# Fitting a nanobody to the helices and strands of RsiW

This site on the anti-sigma-W factor RsiW from Paenibacillus poses a mixed chemical problem. Aromatic rings lie among acidic and basic side chains, across helices, strands and loops. A binder has to cover those rings without leaving buried polar groups unpaired.

Target sequence: MSCEIIKDLLPLYHDEVCSAESVRLIEEHLEDCQACRMELDKFKATIPLPELEKINNRNEAAAMKRIVAVWRRSNVKWLTFGLLAATLLFGGYAGLSQWKIMKVSSNVIDVIEVNKLSDGRIAYHAKFTDGYDVNRIRYSMDGDGNFYLTPLRPVIKTKVLTERFSHLYDTLEHESYYYKEKYGQSAEITAIYFRTSGKDILIWKKGMELPAASPQFEAQFQPE

Starting nanobody: QLQLVESGGGLVQPGGSLRLSCAASGFDFRYYSMAWVRQPHGKGLEYIATIYYGRGPKWYSDSVKGRFTISRDNAKNTLYLQMNSLKPEDTAMYYCARLHLGPSDDEIDYKGQGTQVTVSS

Predicted complex (target, then binder):
Amino acid sequence: MSCEIIKDLLPLYHDEVCSAESVRLIEEHLEDCQACRMELDKFKATIPLPELEKINNRNEAAAMKRIVAVWRRSNVKWLTFGLLAATLLFGGYAGLSQWKIMKVSSNVIDVIEVNKLSDGRIAYHAKFTDGYDVNRIRYSMDGDGNFYLTPLRPVIKTKVLTERFSHLYDTLEHESYYYKEKYGQSAEITAIYFRTSGKDILIWKKGMELPAASPQFEAQFQPE
Amino acid sequence: QLQLVESGGGLVQPGGSLRLSCAASGFDFRYYSMAWVRQPHGKGLEYIATIYYGRGPKWYSDSVKGRFTISRDNAKNTLYLQMNSLKPEDTAMYYCARLHLGPSDDEIDYKGQGTQVTVSS
């Protein structure tokens, strides 16, 4: 195998693009030929002026990448913290404005009238005077037959614009129906109260003498 | 099972009239306040009329007051909406809604599938 042939193949050998057979022949020749070894070493040892500039550019680019990575990690941390904080503030506002957990005060509720309807039902009319509709009423009963209506507001109150539900018209029969539907059991009601953040307000108690309903009040409890 | 089935929707010209019906089943209709709500295409739900248990006030939104009439027949378990002097703005899907037992601001307990009302010339 002549040195001329091997020398022509050394660039390809250096770049690792020779066939396996060519590699074996070149390596065999390199064991015996110092001239070809020296020629191969020229390919390994050459550092052109553009290559030195490339090494400097790589070092600067690596430093730049580290600086950018630190800035990106710091910015991502602050963006993540900001998103978490915004989510918590929004979730807190949404929860406090939607969750009806606050009892109303006793001065908000005005029991207008309690009457006996012509069919024997006991009916009442109450008004909420705080400028809000009736939001939610929690129903409960104790062991003595006392039925409690607990009007509830959200912590963050929104003004009611329509007064659509600022009045409550109801009957004892209807409240018994509510309790049965919600809790699956009937109970005899002996008294009805509004439960407030202050004192409870009596609506009706068994044995209480009631006026007969006017025709106008009676009409509130009849289908059209 | 609990059902609200709306009917009576359709295509009508401006100034025309329609009567919507809602057949209720699976619950004691007498004890529930009822409403009609509508949803114009691509918009949110709008309350248009409510009728209280025990003949409490009927309520109408300002957009329909004087033109629409809500009524109920407890013997037939049916809610009605008479719509007169219809406008193109009244075009929407109309839903029968059962309200939560008692007055409440989170009020829709169950809503039907709806009936389409289209007002166009």

Residues are numbered sequentially along each chain, without antibody conventions. The structures and binding effects were computed rather than measured, and experiments might disagree. Each round made replacements in the best design so far, called the template.

## Round 1: Y53F and R55K

Y53F and R55K, in the binder's second binding loop (CDR2), were predicted to be tolerated, without improving on the template. Phenylalanine lacked the hydroxyl that had hydrogen-bonded to target T171, but its ring stayed against target H174. The pose shifted, and lysine retained little of arginine's contact with the target's Q222–E224 tail. The template was kept.

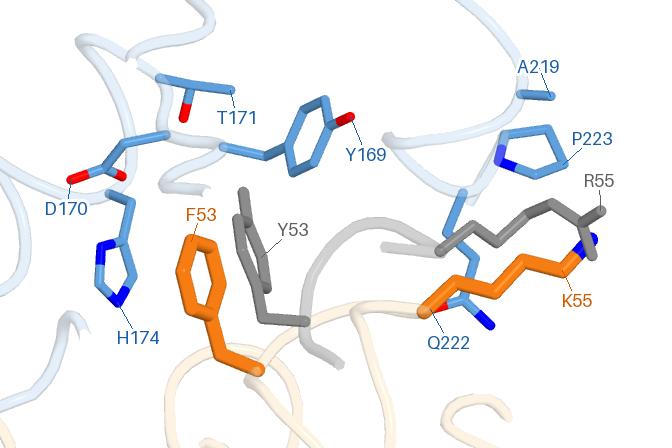
Y53F and R55K near target T171, H174 and Q222, with old side chains gray, new ones orange and target residues blue. Dashes in these pictures mark polar contacts in a single prediction; the discussion ignores those that don't recur across predictions.

## Round 2: R55K and K58D

Pairing R55K with K58D left predicted affinity about the same, so neither was adopted. Lysine only grazed the target, and position 58 had no stable partner before or after. In the shifted pose, binder Y52 hydrogen-bonded to target R164, perhaps offsetting the lost contacts.

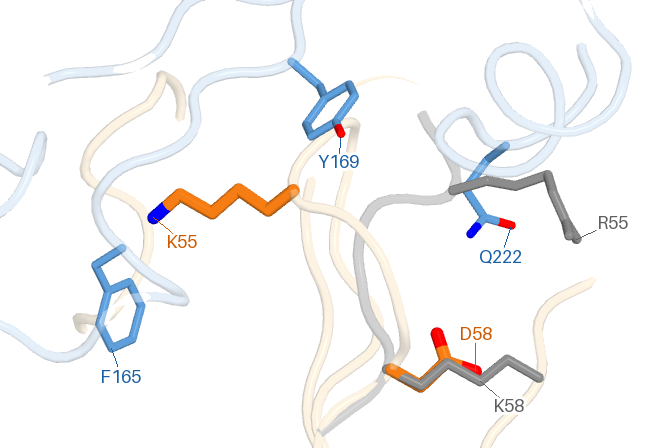
R55K and K58D near target F165, Y169 and Q222, with the old binder laid onto the new pose.

## Round 3: D28Y and S104G

The variant with D28Y in CDR1 and S104G in CDR3 ranked lower and was discarded. D28 had rested against target Y177, while S104 hydrogen-bonded to the backbone of target N135. Glycine has no hydroxyl to offer, but the variant could not be placed reliably, leaving the cause uncertain.

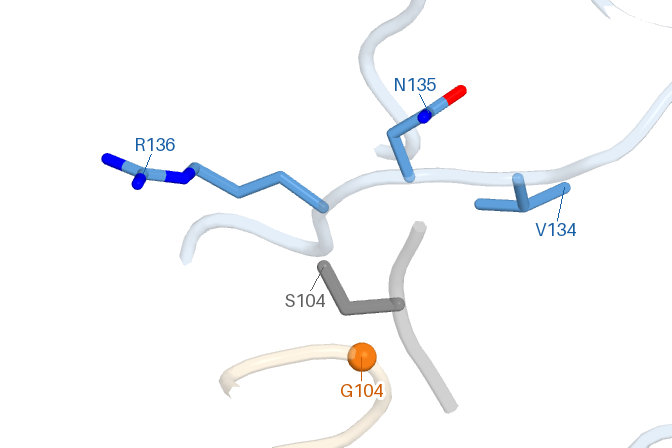
S104G beside target V134, N135 and R136.

## Round 4: Y31L and D106M

Y31L in CDR1 and D106M in CDR3 were computed to be unfavorable together, and the template stood. Y31 had hydrogen-bonded to target E173 while lying against helix neighbors H174 and Y177. D106 had formed a salt bridge with target R136. Neither hydrophobic newcomer could supply those polar interactions, a plausible cost, although no dependable pose emerged.

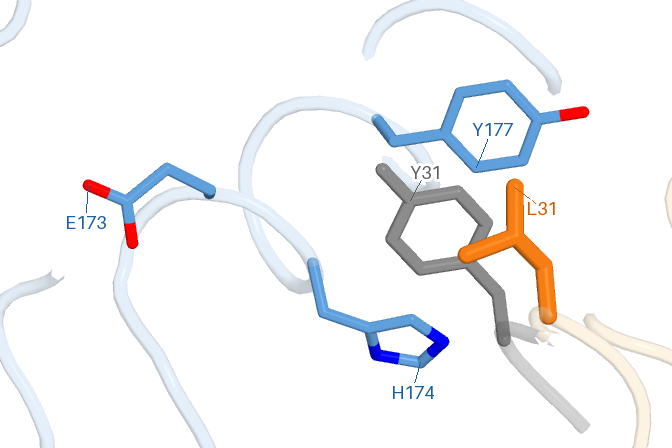
Y31L beside target E173, H174 and Y177.

## Round 5: D28E and P57Q

Predicted affinity increased with D28E in CDR1 and P57Q in CDR2, and both entered the template. The longer acid stayed against target Y177, while position 57 moved from target Y169 to R164. As the pose shifted, binder R30 gained a salt bridge with target E173, and binder R55 a hydrogen bond to target Q220. The benefit may have come from this reseating, and neither replacement can be credited alone.

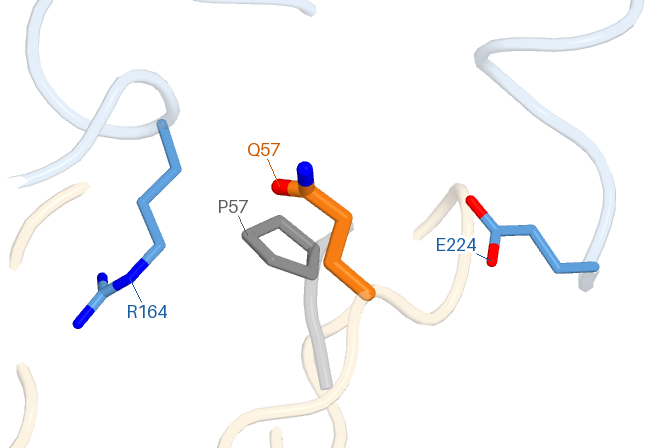
P57Q near target R164 and E224, with the old binder laid onto the new pose.

## Round 6: Y31S

On its own, Y31S was predicted to be severely damaging and was rejected. No trustworthy pose remained. Serine keeps a hydroxyl, but is probably too short to reach target E173 and has no ring to cover target H174 and Y177. This suggests that tyrosine's size and shape mattered, consistent with round 4.

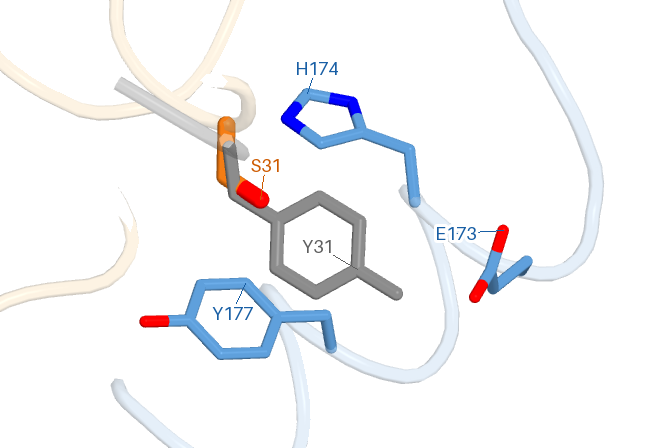
Y31S with target E173, H174 and Y177.

## Round 7: Y32F and L101G

Y32F in CDR1 with L101G in CDR3 ranked level with the template and was not carried forward. Phenylalanine maintained contact with target Y177 and also reached Y178. Glycine gave up most of leucine's contact with target Y177, Y178 and E181. New salt bridges, from binder R98 to target E181 and binder E107 to target R136, may have compensated.

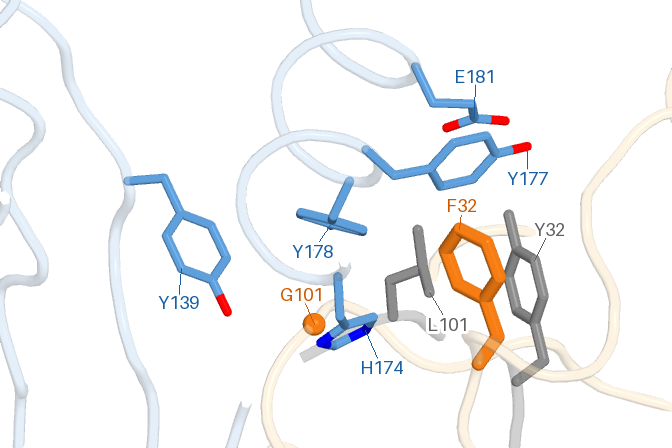
Y32F and L101G near target Y177, Y178 and E181.

## Round 8: Y32N

The single replacement Y32N was expected to reduce affinity, so tyrosine stayed. Asparagine hydrogen-bonded to target Y177 where the ring had pressed against it, and binder R30 lost its salt bridge with target E173. Given the tolerance of phenylalanine, an aromatic surface seemed more useful here than a hydrogen bond.

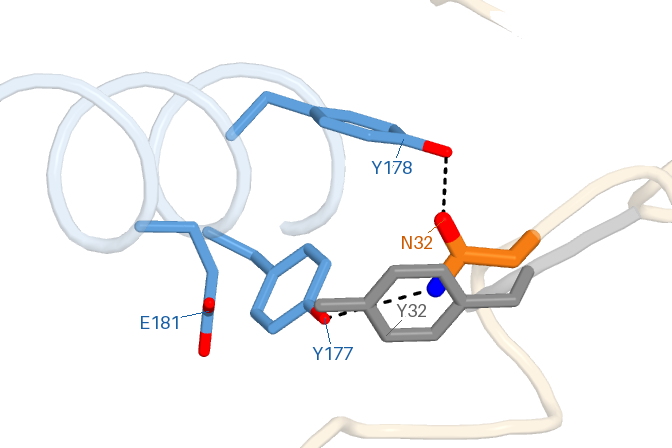
Y32N beside target Y177, Y178 and E181.

## Round 9: I108P

I108P, late in CDR3, ranked higher and joined the template. Neither residue contacted the target consistently. Nearby, however, binder D105 gained a hydrogen bond to target N135, and binder D106 a salt bridge with target K100. Proline restricts the backbone, so it may have held the loop in a shape that presented these acids better.

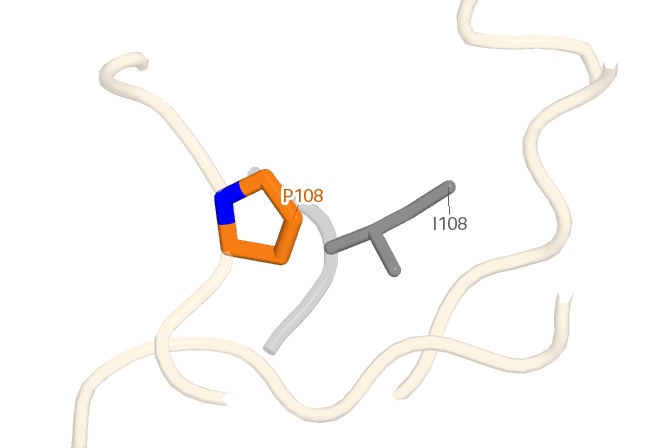
I108P, with no target residue close enough to be drawn.

## Round 10: Y32R and Y52K

Predicted affinity decreased sharply with Y32R and Y52K, and both were dropped. Y32 had leaned on target Y177, while Y52 touched target F165 and hydrogen-bonded to target R164. The variant lacked a reliable pose. Losing the rings may have hurt, as might placing a positive lysine near the target's arginine.

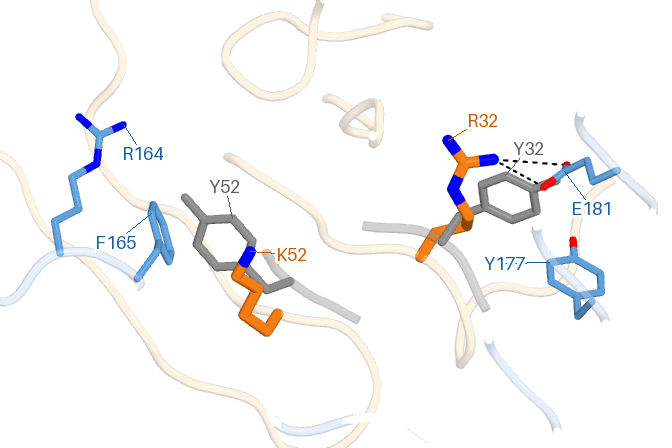
Y32R and Y52K near target R164, F165, Y177 and E181.

## Round 11: Y32R and D105E

Combining Y32R with D105E in CDR3 was computed to be strongly unfavorable, leaving the template unchanged. D105 had formed a salt bridge with target K100 and held target N135 through side-chain and backbone hydrogen bonds. Glutamate's extra length could disturb that fit, though no credible pose showed it. Y32R, which removed the ring against target Y177, was also suspect but was never tested alone.

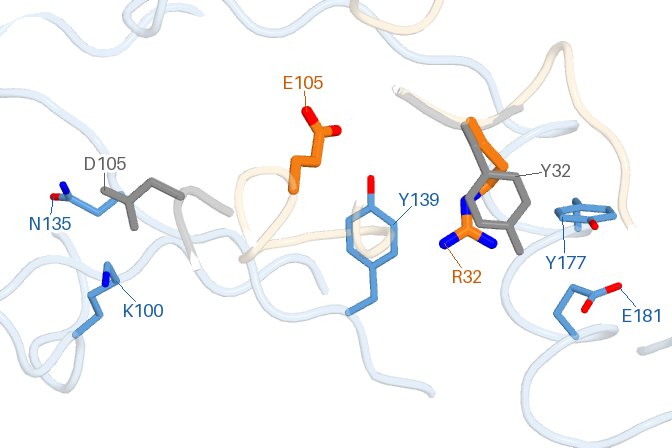
Y32R and D105E near target K100, N135 and Y177, with the variant laid onto the earlier design's pose.

## Round 12: G102N and P103A

The adjacent CDR3 replacements G102N and P103A were predicted to be damaging and were set aside. Where glycine had made scant contact, asparagine hydrogen-bonded to the backbone of target I137. Alanine, however, lost proline's backbone hydrogen bond to that residue and its fit against target I137 and Y139. Those losses, with others in CDR2, may have outweighed the new bond.

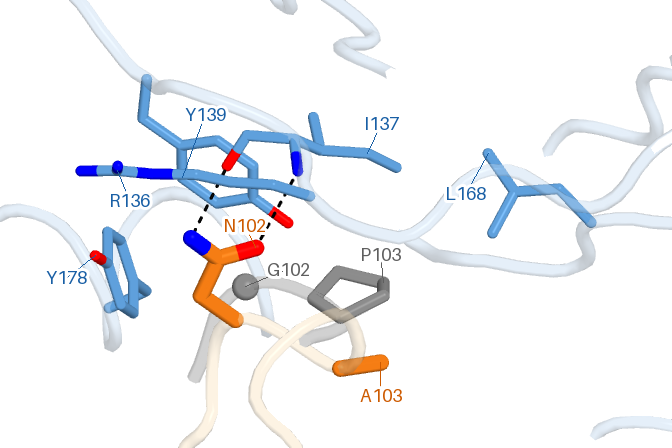
G102N and P103A near target R136, I137 and Y139.

## Round 13: F27Y

F27Y in CDR1 was predicted to be neutral, and the template stayed. Phenylalanine had only brushed target Y177, and tyrosine found no lasting partner. Elsewhere, contacts were exchanged: binder Y53 gained a hydrogen bond to target T171, while binder R55 let go of target E224. Position 27 appeared peripheral.

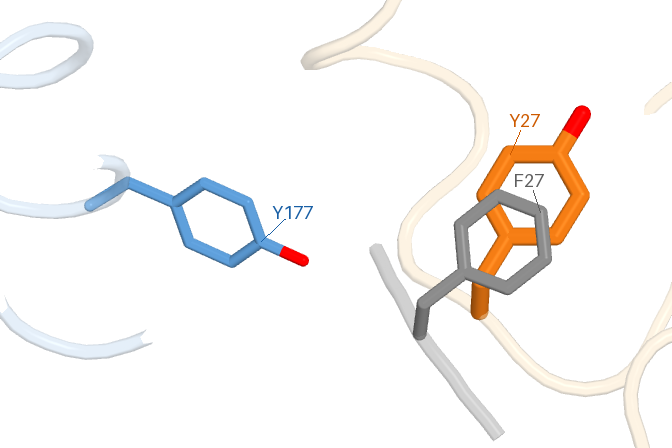
F27Y near target Y177.

## Round 14: Y53T

With Y53T in CDR2, the design ranked far lower and was discarded. Tyrosine had lain against target H174, which the shorter threonine scarcely reached. Binder Y32 also lost contact with target Y177, and binder Y52 its hydrogen bond to target R164. Since phenylalanine was tolerated in round 1, the ring probably mattered more than the hydroxyl.

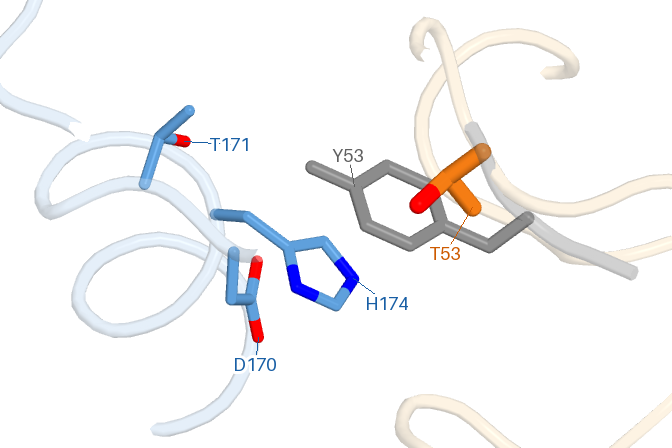
Y53T beside target D170, T171 and H174.

## Round 15: G54T and G102Y

G54T in CDR2 and G102Y in CDR3 were predicted to be advantageous, and the template took both. Each glycine had merely skimmed the target. Threonine now met target F221, while tyrosine settled against target R136 and Y139, a natural setting for a ring between a cation and another aromatic. Filling unused space probably helped, though the separate contributions were unknown.

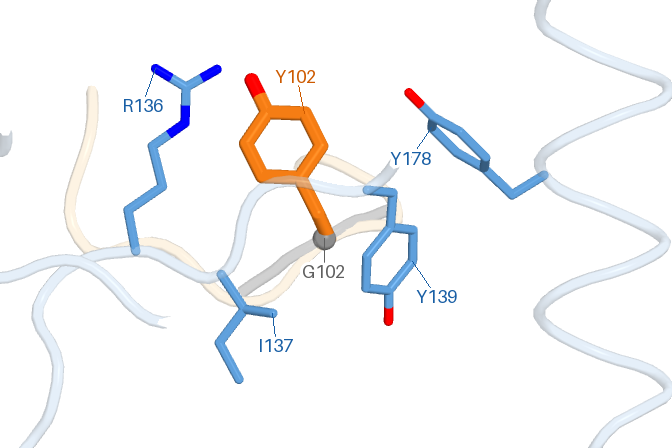
G102Y among target R136, I137, Y139 and Y178.

## Round 16: W59E and S104F

Together, W59E at the edge of CDR2 and S104F in CDR3 were expected to reduce affinity greatly, and neither was kept. Glutamate traded tryptophan's contact with target T162 and R164 for a salt bridge to that arginine. Phenylalanine reached target V134, N135 and F165, whereas serine had touched target R136, which binder Y102 now lost too. An exposed salt bridge may not have repaid the missing ring, or the added bulk may have displaced CDR3.

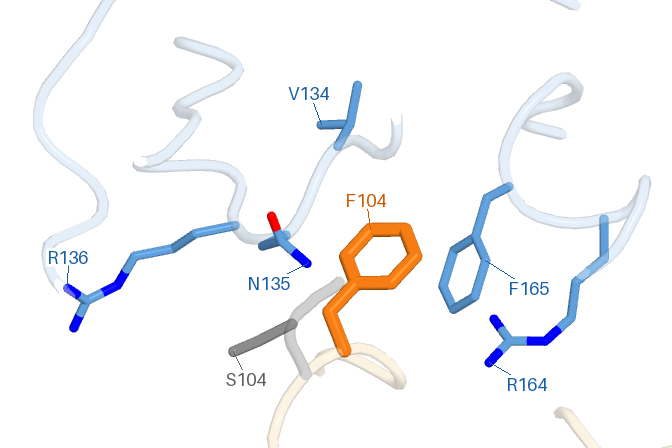
S104F near target V134, N135, R136 and F165.

## What the predictions favor at this site

The best design came from round 15 and ranked far higher than the start. It carried D28E, G54T, P57Q, G102Y and I108P.

Final sequence: QLQLVESGGGLVQPGGSLRLSCAASGFEFRYYSMAWVRQPHGKGLEYIATIYYTRGQKWYSDSVKGRFTISRDNAKNTLYLQMNSLKPEDTAMYYCARLHLYPSDDEPDYKGQGTQVTVSS

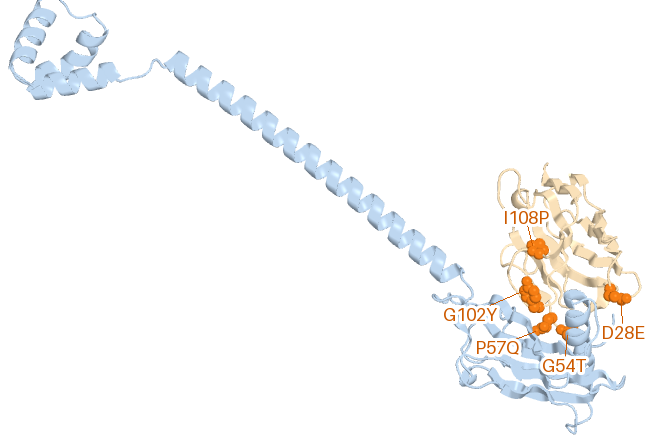
The final complex, with the target pale blue, the binder pale orange and side chains that differ from the start as orange spheres.

Against the target helix bearing E173, H174 and Y177, the predictions favored aromatic binder residues: tyrosine at 31 and rings at 32 and 53. Single replacements gave the clearest evidence here. Binder R30 added a complementary charge, and E28 lay alongside.

Along the target's N135–Y139 stretch, they favored a CDR3 with tyrosine at 102, proline at 103 and serine at 104, plus aspartates at 105 and 106 facing target K100. These preferences rested on paired replacements, whereas binder P108 helped by itself, apparently indirectly. Binder Y52 and W59 flanked target R164, and binder T54 reached target F221.

The predictions argued against small polar side chains at binder positions 31, 32 and 53 and, less conclusively, against charges in place of rings at 32, 52 and 59. At this site, they did not favor giving up a well-seated ring for a new hydrogen bond or salt bridge.